# Substitutions in a minibinder against a flavodoxin-like protein

The target is a flavodoxin-like domain-containing protein from Gammaproteobacteria.

Target sequence: MKPIHFIVGTMLGSSEYVADHLATLVPDDREINQHLAPDLNDFDLTIPQTWILCTSTHGAGEFPDNILNFIDQLAIQTDLKHIEYAVCALGDTNYDTFCQAGKTVDQMLKDRGAKQITDTLNIDVSTGDIPEDHAQNWFEQWKNKLSS

Starting minibinder: MLEKIVIAVQRTYPDGDEVEIPLLDYTLIFGLAERDDGRARVFSLNMQAADGKFYEPHNASQEAVRDGDSQILRLVFEFDGYEIEVRVRARKR

Modelled complex:
Amino acid sequence: MKPIHFIVGTMLGSSEYVADHLATLVPDDREINQHLAPDLNDFDLTIPQTWILCTSTHGAGEFPDNILNFIDQLAIQTDLKHIEYAVCALGDTNYDTFCQAGKTVDQMLKDRGAKQITDTLNIDVSTGDIPEDHAQNWFEQWKNKLSS
Amino acid sequence: MLEKIVIAVQRTYPDGDEVEIPLLDYTLIFGLAERDDGRARVFSLNMQAADGKFYEPHNASQEAVRDGDSQILRLVFEFDGYEIEVRVRARKR
């Protein structure tokens, strides 16, 4: 079965809590890896695998600091053909750069041959809604595609 | 070197309402919710200026520990040249 990687970009922790929540919804027989300090060199890119990216946007549309090294590594990578992925972006519509980090990583992955499993989820934390609830509803719509 | 500000508040959670605190000629605004493990957490964090514009604090982190029937949530961030620590005594509704 394909390993599942949760790749988390967060400063406040909300993206991590979303990833933690989604991980509880994955069947117990699946290999799950969570990355709060992802290093692309630790991935075996030659095998089929699923990436679930949970990231917020900070500053002028920037990635959180904890994922910057991974994004830099991704920028010089040329072939992600064995990667399928979904993006869960957290943002705040009070800012001009709403969910920009999610849009950026989605485009980077597509440009490198990764296959998007489902449309990106953009969560607006300014609504007062609990991010995990939105993420769960989204995940439930497509999680059956995780079958090996 | 950043000057340090420490403030303490008490809040009942889960609560749909944001917490609003006057701070540094801004309003500090954050949302309070519960993790899957029952610990309190902040899910949003903004500073709002008098003209209504929102600004994002920098280098934010949080930690919650149980203290009897309540929890102490320590929220730390940088804003406007200060290191700001907010201690939230959070009690489950």
């Amino acid at each position: 079965m394909k390993p599942i990687h949760f790749i988390v970009g967060t400063m406040l922790g909300s993206s991590e809590y979303v990833a933690d929540h989604l991980a509880t919804l994955v069947p117990d027989d699946r290999e799950i890896n969570q990355h709060l300090a992802p290093d692309l060199n630790d991935f075996d890119l030659t095998i089929p695998q699923t990436w679930i990216l949970c990231t917020s946007t900070h500053g002028a549309g920037e990635f959180p600091d904890n994922i910057l090294n991974f994004i830099d590594q991704l920028a010089i990578q040329t072939d992600l053909k064995h990667i399928e992925y979904a993006v869960c972006a957290l943002g705040d519509t009070n800012y001009d750069t709403f969910c920009q980090a999610g849009k950026t990583v989605d485009q980077m992955l597509k440009d490198r041959g990764a296959k998007q499993i489902t449309d990106t989820l953009n969560i607006d934390v300014s609504t007062g809604d609990i991010p995990e609830d939105h993420a769960q509803n989204w995940f439930e719509q497509w999680k059956n595609k995780l079958s090996s | 070197m950043l000057e340090k500000i420490v403030i303490a508040v008490q809040r009942t959670y889960p609560d749909g309402d944001e917490v609003e605190i006057p701070l540094l000629d801004y309003t500090l605004i954050f949302g309070l919710a519960e993790r899957d493990d029952g610990r309190a957490r902040v899910f949003s964090l903004n500073m709002q200026a008098a003209d209504g514009k929102f600004y994002e604090p920098h280098n934010a982190s949080q930690e919650a520990v149980r203290d009897g029937d309540s929890q102490i949530l320590r929220l730390v961030f940088e804003f406007d040249g200060y290191e700001i620590e907010v201690r939230v005594r959070a009690r489950k509704r």

All structures and binding changes are computed, not measured, and reflect how a structure prediction model scores each variant's interface.

## 1. M1R + R41A + N46D

M1R + R41A + N46D is predicted to be strongly deleterious, and no reliable complex emerges. In the starting design, binder Arg41 lies against target Tyr17 and forms a salt bridge with Glu132, which alanine cannot do. Binder Asn46 hydrogen-bonds to target Asp92 and Tyr95, while Met1 has no stable contact. The three effects cannot be separated.

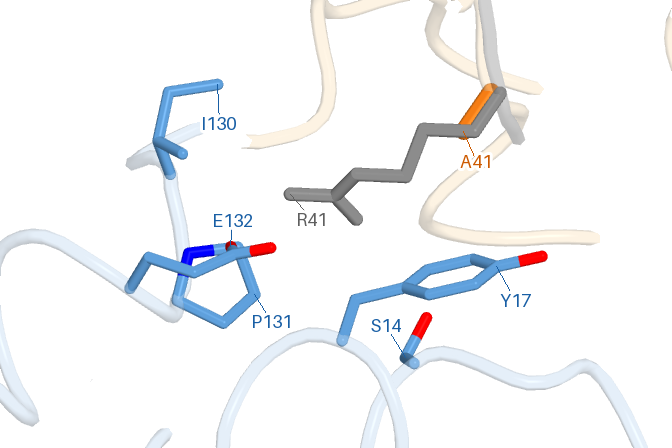
R41A overlaid on the earlier pose near target Tyr17 and Glu132, with the old side chain gray, the new one orange and target residues blue. In every panel, a dashed line is a polar contact in that particular model; a bond that most other predictions lack is treated as absent in the text.

## 2. R35Q + F54Y

R35Q + F54Y ranks far worse than the starting design, with an uncertain binding mode. Binder Arg35 originally rests on target Tyr17, and Phe54 on target Asn94 and Tyr95. Shortening and neutralizing the first side chain, or adding a hydroxyl to the second, may disturb this packing.

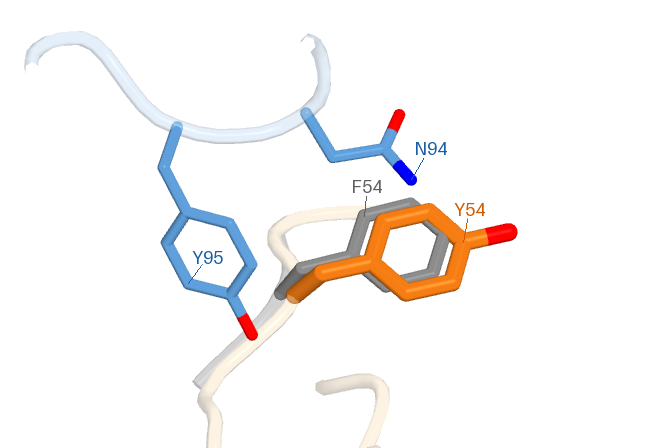
F54Y overlaid on the earlier pose, with target Asn94 and Tyr95.

## 3. V42A + Q62H

V42A + Q62H is inferior by the score and cannot be placed confidently. Both original binder residues engage target Leu12, Val42 through hydrophobic packing and Gln62 through a hydrogen bond to its backbone. Alanine offers less surface and histidine has a different reach, so either could loosen the hold on this loop.

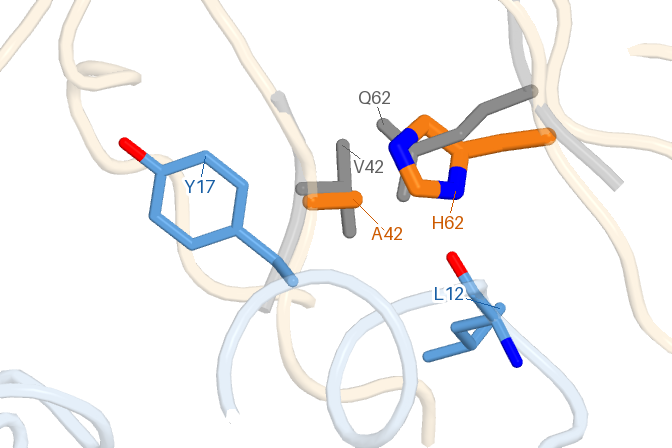
Q62H and V42A with target Leu12 and Tyr17.

## 4. F43W + Y55E

The F43W + Y55E candidate ranks worse, and its docking is unresolved. Binder Phe43 normally sits against target Gly128 and Pro131, where tryptophan may be too bulky. Binder Tyr55 bonds to target Tyr95 through its own backbone, so that contact does not directly explain a side-chain preference.

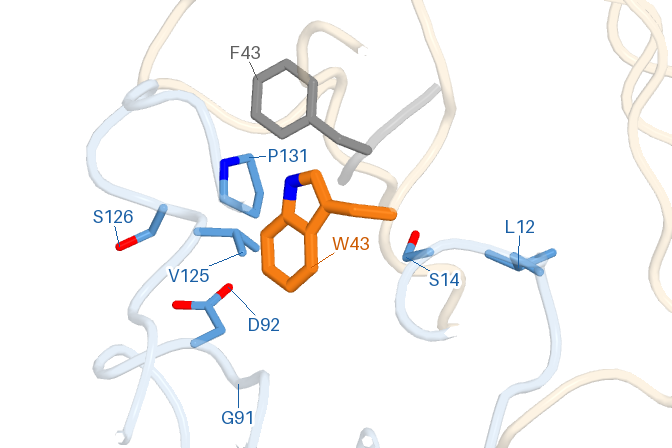
F43W with target residues including Ser14, Val125 and Pro131.

## 5. F43Y + N59K

F43Y + N59K is predicted to be deleterious, again without a dependable pose. Binder Asn59 only grazes the target, making position 43 the likelier cause. Tyrosine there adds a hydroxyl to a ring that lies on a largely nonpolar patch. The starting design remains the best design so far.

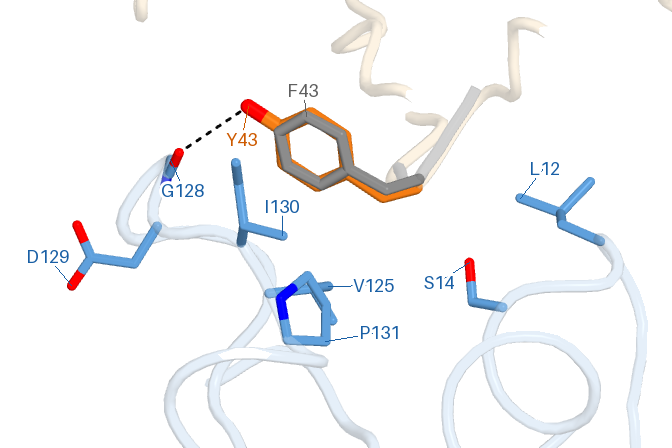
F43Y with target Val125, Gly128, Ile130 and Pro131.

## 6. R35Y + R41H

R35Y + R41H ranks worse and leaves the binder's placement in doubt. It removes both binder arginines that lie against target Tyr17. The replacement rings could stack there in principle, but neither reliably supplies the positive charge with which Arg41 pairs with target Glu132.

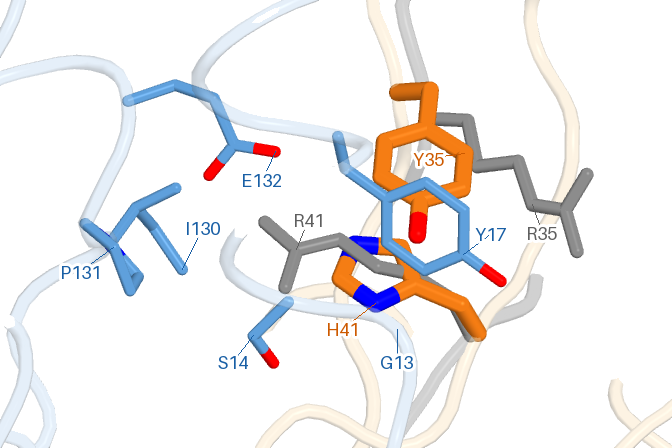
R35Y and R41H overlaid on the earlier pose, with target Tyr17 and Glu132.

## 7. G31R + N46D + N59K

G31R + N46D + N59K is predicted to be strongly beneficial and becomes the best design so far. Binder Gly31 has no stable contact, whereas Arg31 hydrogen-bonds to the backbone of target Val125 and Ser126 and lies against Gly128. Binder Phe43 also gains packing on target Ile130.

Binder Asp46 keeps the bond to target Tyr95 but trades the one to Asp92 for a close approach of like charges. Binder Lys59 merely brushes target Met11. Arginine's long reach and multiple hydrogen-bond donors make G31R the most plausible source of the gain, although it is not tested alone.

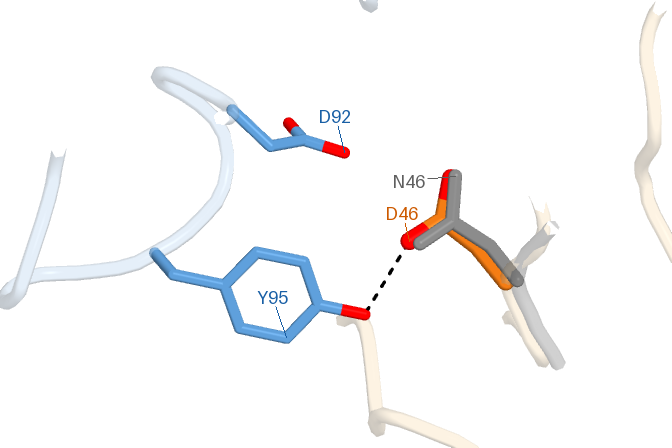
N46D with target Asp92 and Tyr95.

## 8. D15N + E18K

D15N + E18K is superior by the score and is carried forward. Binder Asn15 packs against target Ile130, where Asp15 had no lasting contact, and position 18 stays off the interface. Both substitutions make the binder less negative, which may suit a target surface bearing Asp129 and Glu132.

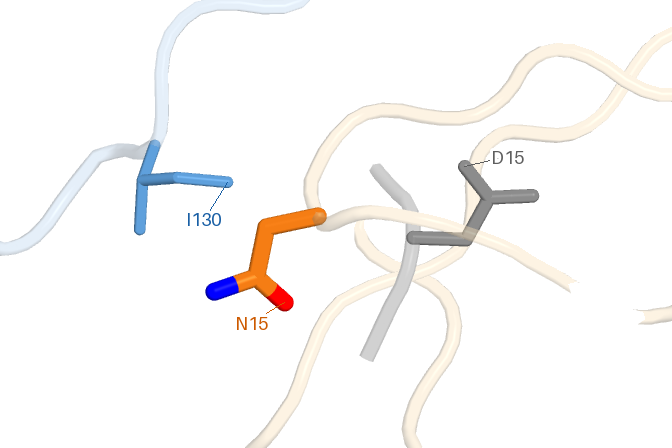
D15N with target Ile130.

## 9. V6D + L32I + A40L

V6D + L32I + A40L ranks far worse than the best design so far. None of these binder positions contacts the target steadily, before or after. Binder Asp36 loses packing on target His21 and gains a backbone hydrogen bond to Tyr17, which hardly explains so large a drop. Changes within the strands, particularly a charge in place of valine, may unsettle the fold.

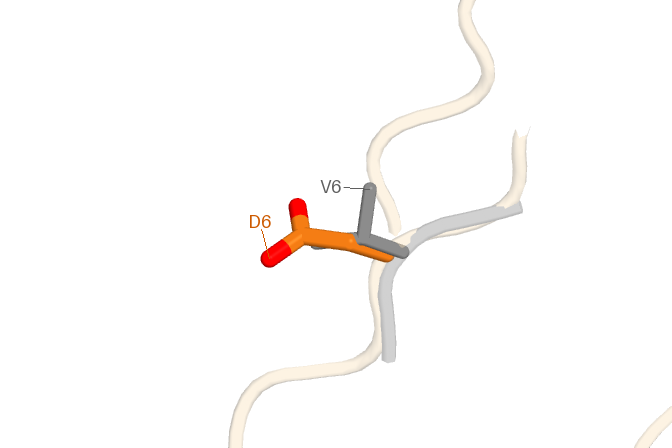
V6D, with no target residue near enough to draw.

## 10. N15I + R35M + L45K

N15I + R35M + L45K is far inferior by the score and yields no trustworthy complex. It alters three binder contacts: Asn15 with target Ile130, Arg35 with Tyr17, and Leu45 with Leu12. Methionine removes the charge at 35, while lysine brings one to a hydrophobic contact, and either could contribute.

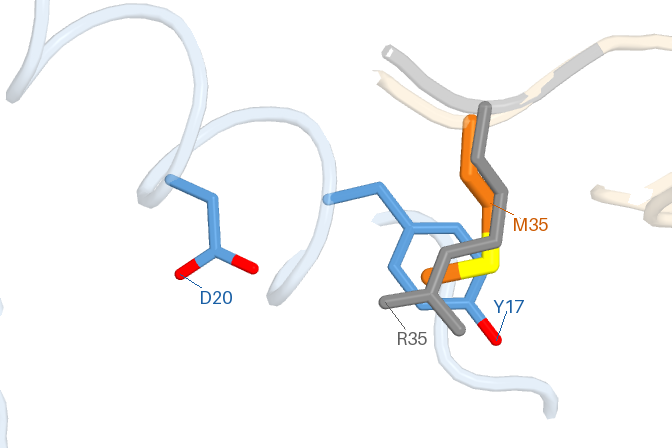
R35M overlaid on the earlier pose, with target Tyr17 and Asp20.

## 11. F43Y + Y55H + K59R

F43Y + Y55H + K59R is predicted to be deleterious. Binder Tyr43 retains phenylalanine's packing on target Val125, Gly128, Ile130 and Pro131, and adds a hydrogen bond to the Gly128 backbone. Binder His55 preserves the backbone bond to target Tyr95, and Arg59 remains peripheral. The contacts do not account for the loss, but an extra hydrogen bond evidently does not guarantee a better rank.

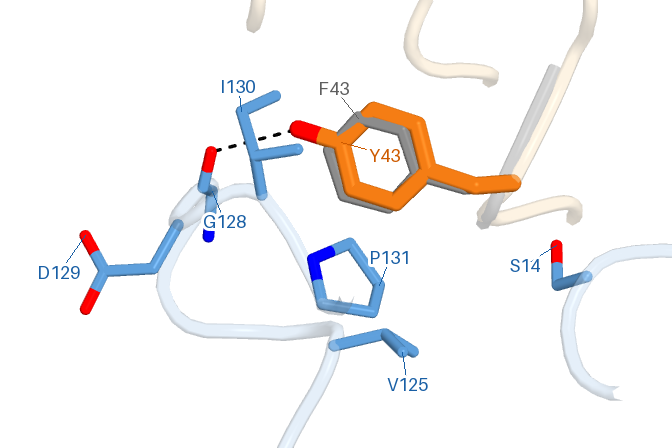
F43Y with target Val125, Gly128, Ile130 and Pro131.

## 12. R11F + R35H + E56S

With R11F + R35H + E56S, the design ranks far worse. Binder His35 gives up arginine's packing on target Tyr17 and only skims Glu132. Binder Ser56 still contacts target Tyr95, but loses glutamate's hydrogen bonds to His58 and the Gly59 backbone. Binder position 11 stays out of contact. The shorter side chains at 35 and 56 probably cannot span the gap to their former partners.

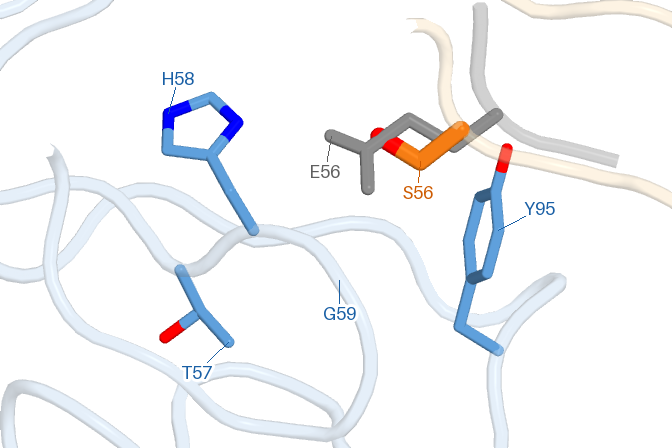
E56S with target His58, Gly59 and Tyr95.

## 13. N15A + G16P

N15A + G16P is inferior by the score. Binder Ala15 loses the packing on target Ile130, and Pro16 loses glycine's faint contacts with Gly128 and Ile130. Binder Arg41 gains a hydrogen bond to target Ser14, apparently too little to compensate. Proline may also distort the adjoining binder loop.

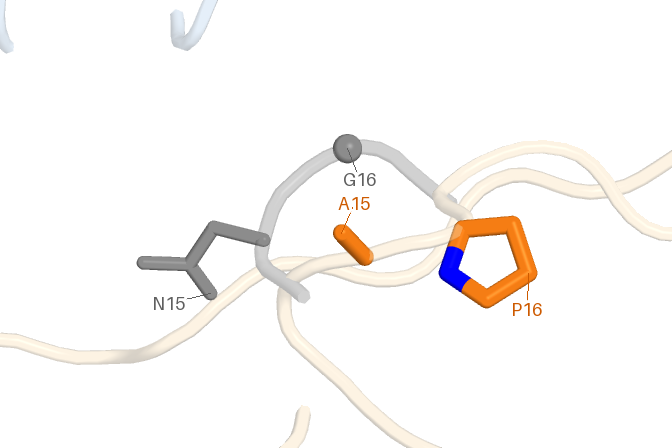
G16P and N15A, with the earlier binder overlaid on the new pose and no target residue near enough to draw.

## 14. P14D + I21L + R41A

P14D + I21L + R41A is predicted to be beneficial and becomes the best design so far. Binder positions 14 and 21 make no stable contact, and Ala41 only grazes target Tyr17. Binder Arg35 takes over the salt bridge to target Glu132 and adds a hydrogen bond to Ser14. The gain comes despite binder Leu45 leaving target Leu12 and binder Asp36 nearing the like-charged Glu132.

Removing Arg41 may free room for Arg35. R41A is also part of the much lower-ranked candidate 1, so its effect appears to depend on the accompanying residues.

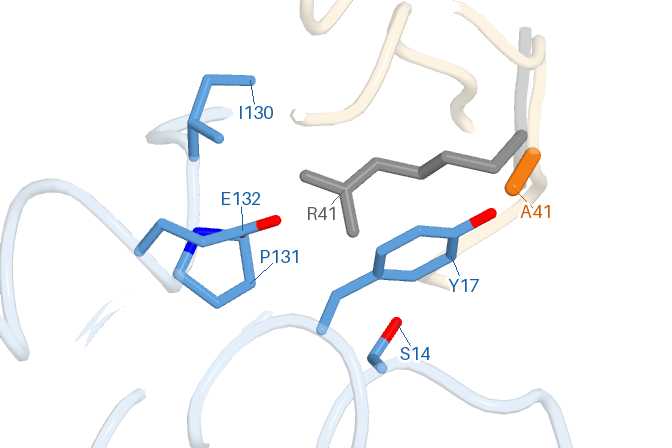
R41A with target Ser14, Tyr17 and Glu132.

## 15. R35N + F43Y + Q62G

R35N + F43Y + Q62G is predicted to be strongly deleterious, with no well-defined pose. Binder Asn35 is short and neutral, and cannot reproduce arginine's salt bridge to target Glu132. Gly62 has no side chain to bond to the backbone of target Leu12, and Tyr43 again brings a hydroxyl to the nonpolar patch. Any of these could contribute.

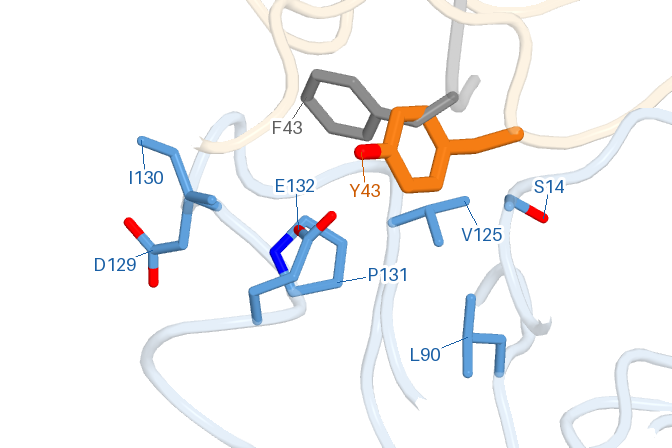
F43Y with target Val125, Ile130 and Pro131.

## Final design and target preferences

Candidate 14 is the best overall, ranking far above the start with a confidently predicted interface. It carries P14D + D15N + E18K + I21L + G31R + R41A + N46D + N59K.

Final sequence: MLEKIVIAVQRTYDNGDKVELPLLDYTLIFRLAERDDGRAAVFSLDMQAADGKFYEPHKASQEAVRDGDSQILRLVFEFDGYEIEVRVRARKR

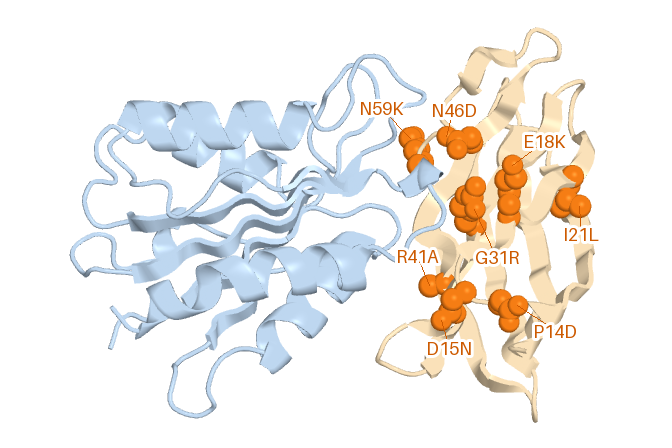
The final complex, with the target pale blue, the binder pale orange and side chains that differ from the start as orange spheres.

The predictions favor two long, positive binder side chains: Arg31, reaching the target backbone at Ser126, and Arg35, engaging target Ser14, Tyr17 and Glu132. They also favor phenylalanine at binder position 43, against target Val125, Gly128, Ile130 and Pro131, with neutral Asn15 alongside Ile130. Every candidate that replaces Arg35 or Phe43 ranks worse, although always with other substitutions present.

Around target His58, Gly59, Asn94 and Tyr95, the best design uses aromatic packing from binder Phe54 and hydrogen bonds from Asp46, Glu56 and the Tyr55 backbone. Binder Ala60 and Gln62 hold the target's Leu12 loop, while Asp36 and Asp37 bond to target His21 and Tyr17, respectively.

The predictions argue against enlarging Phe43 and against shortening Arg35, Glu56 or Gln62. More tentatively, they disfavor proline at binder position 16 and charges in place of hydrophobic strand residues such as Val6 and Leu45.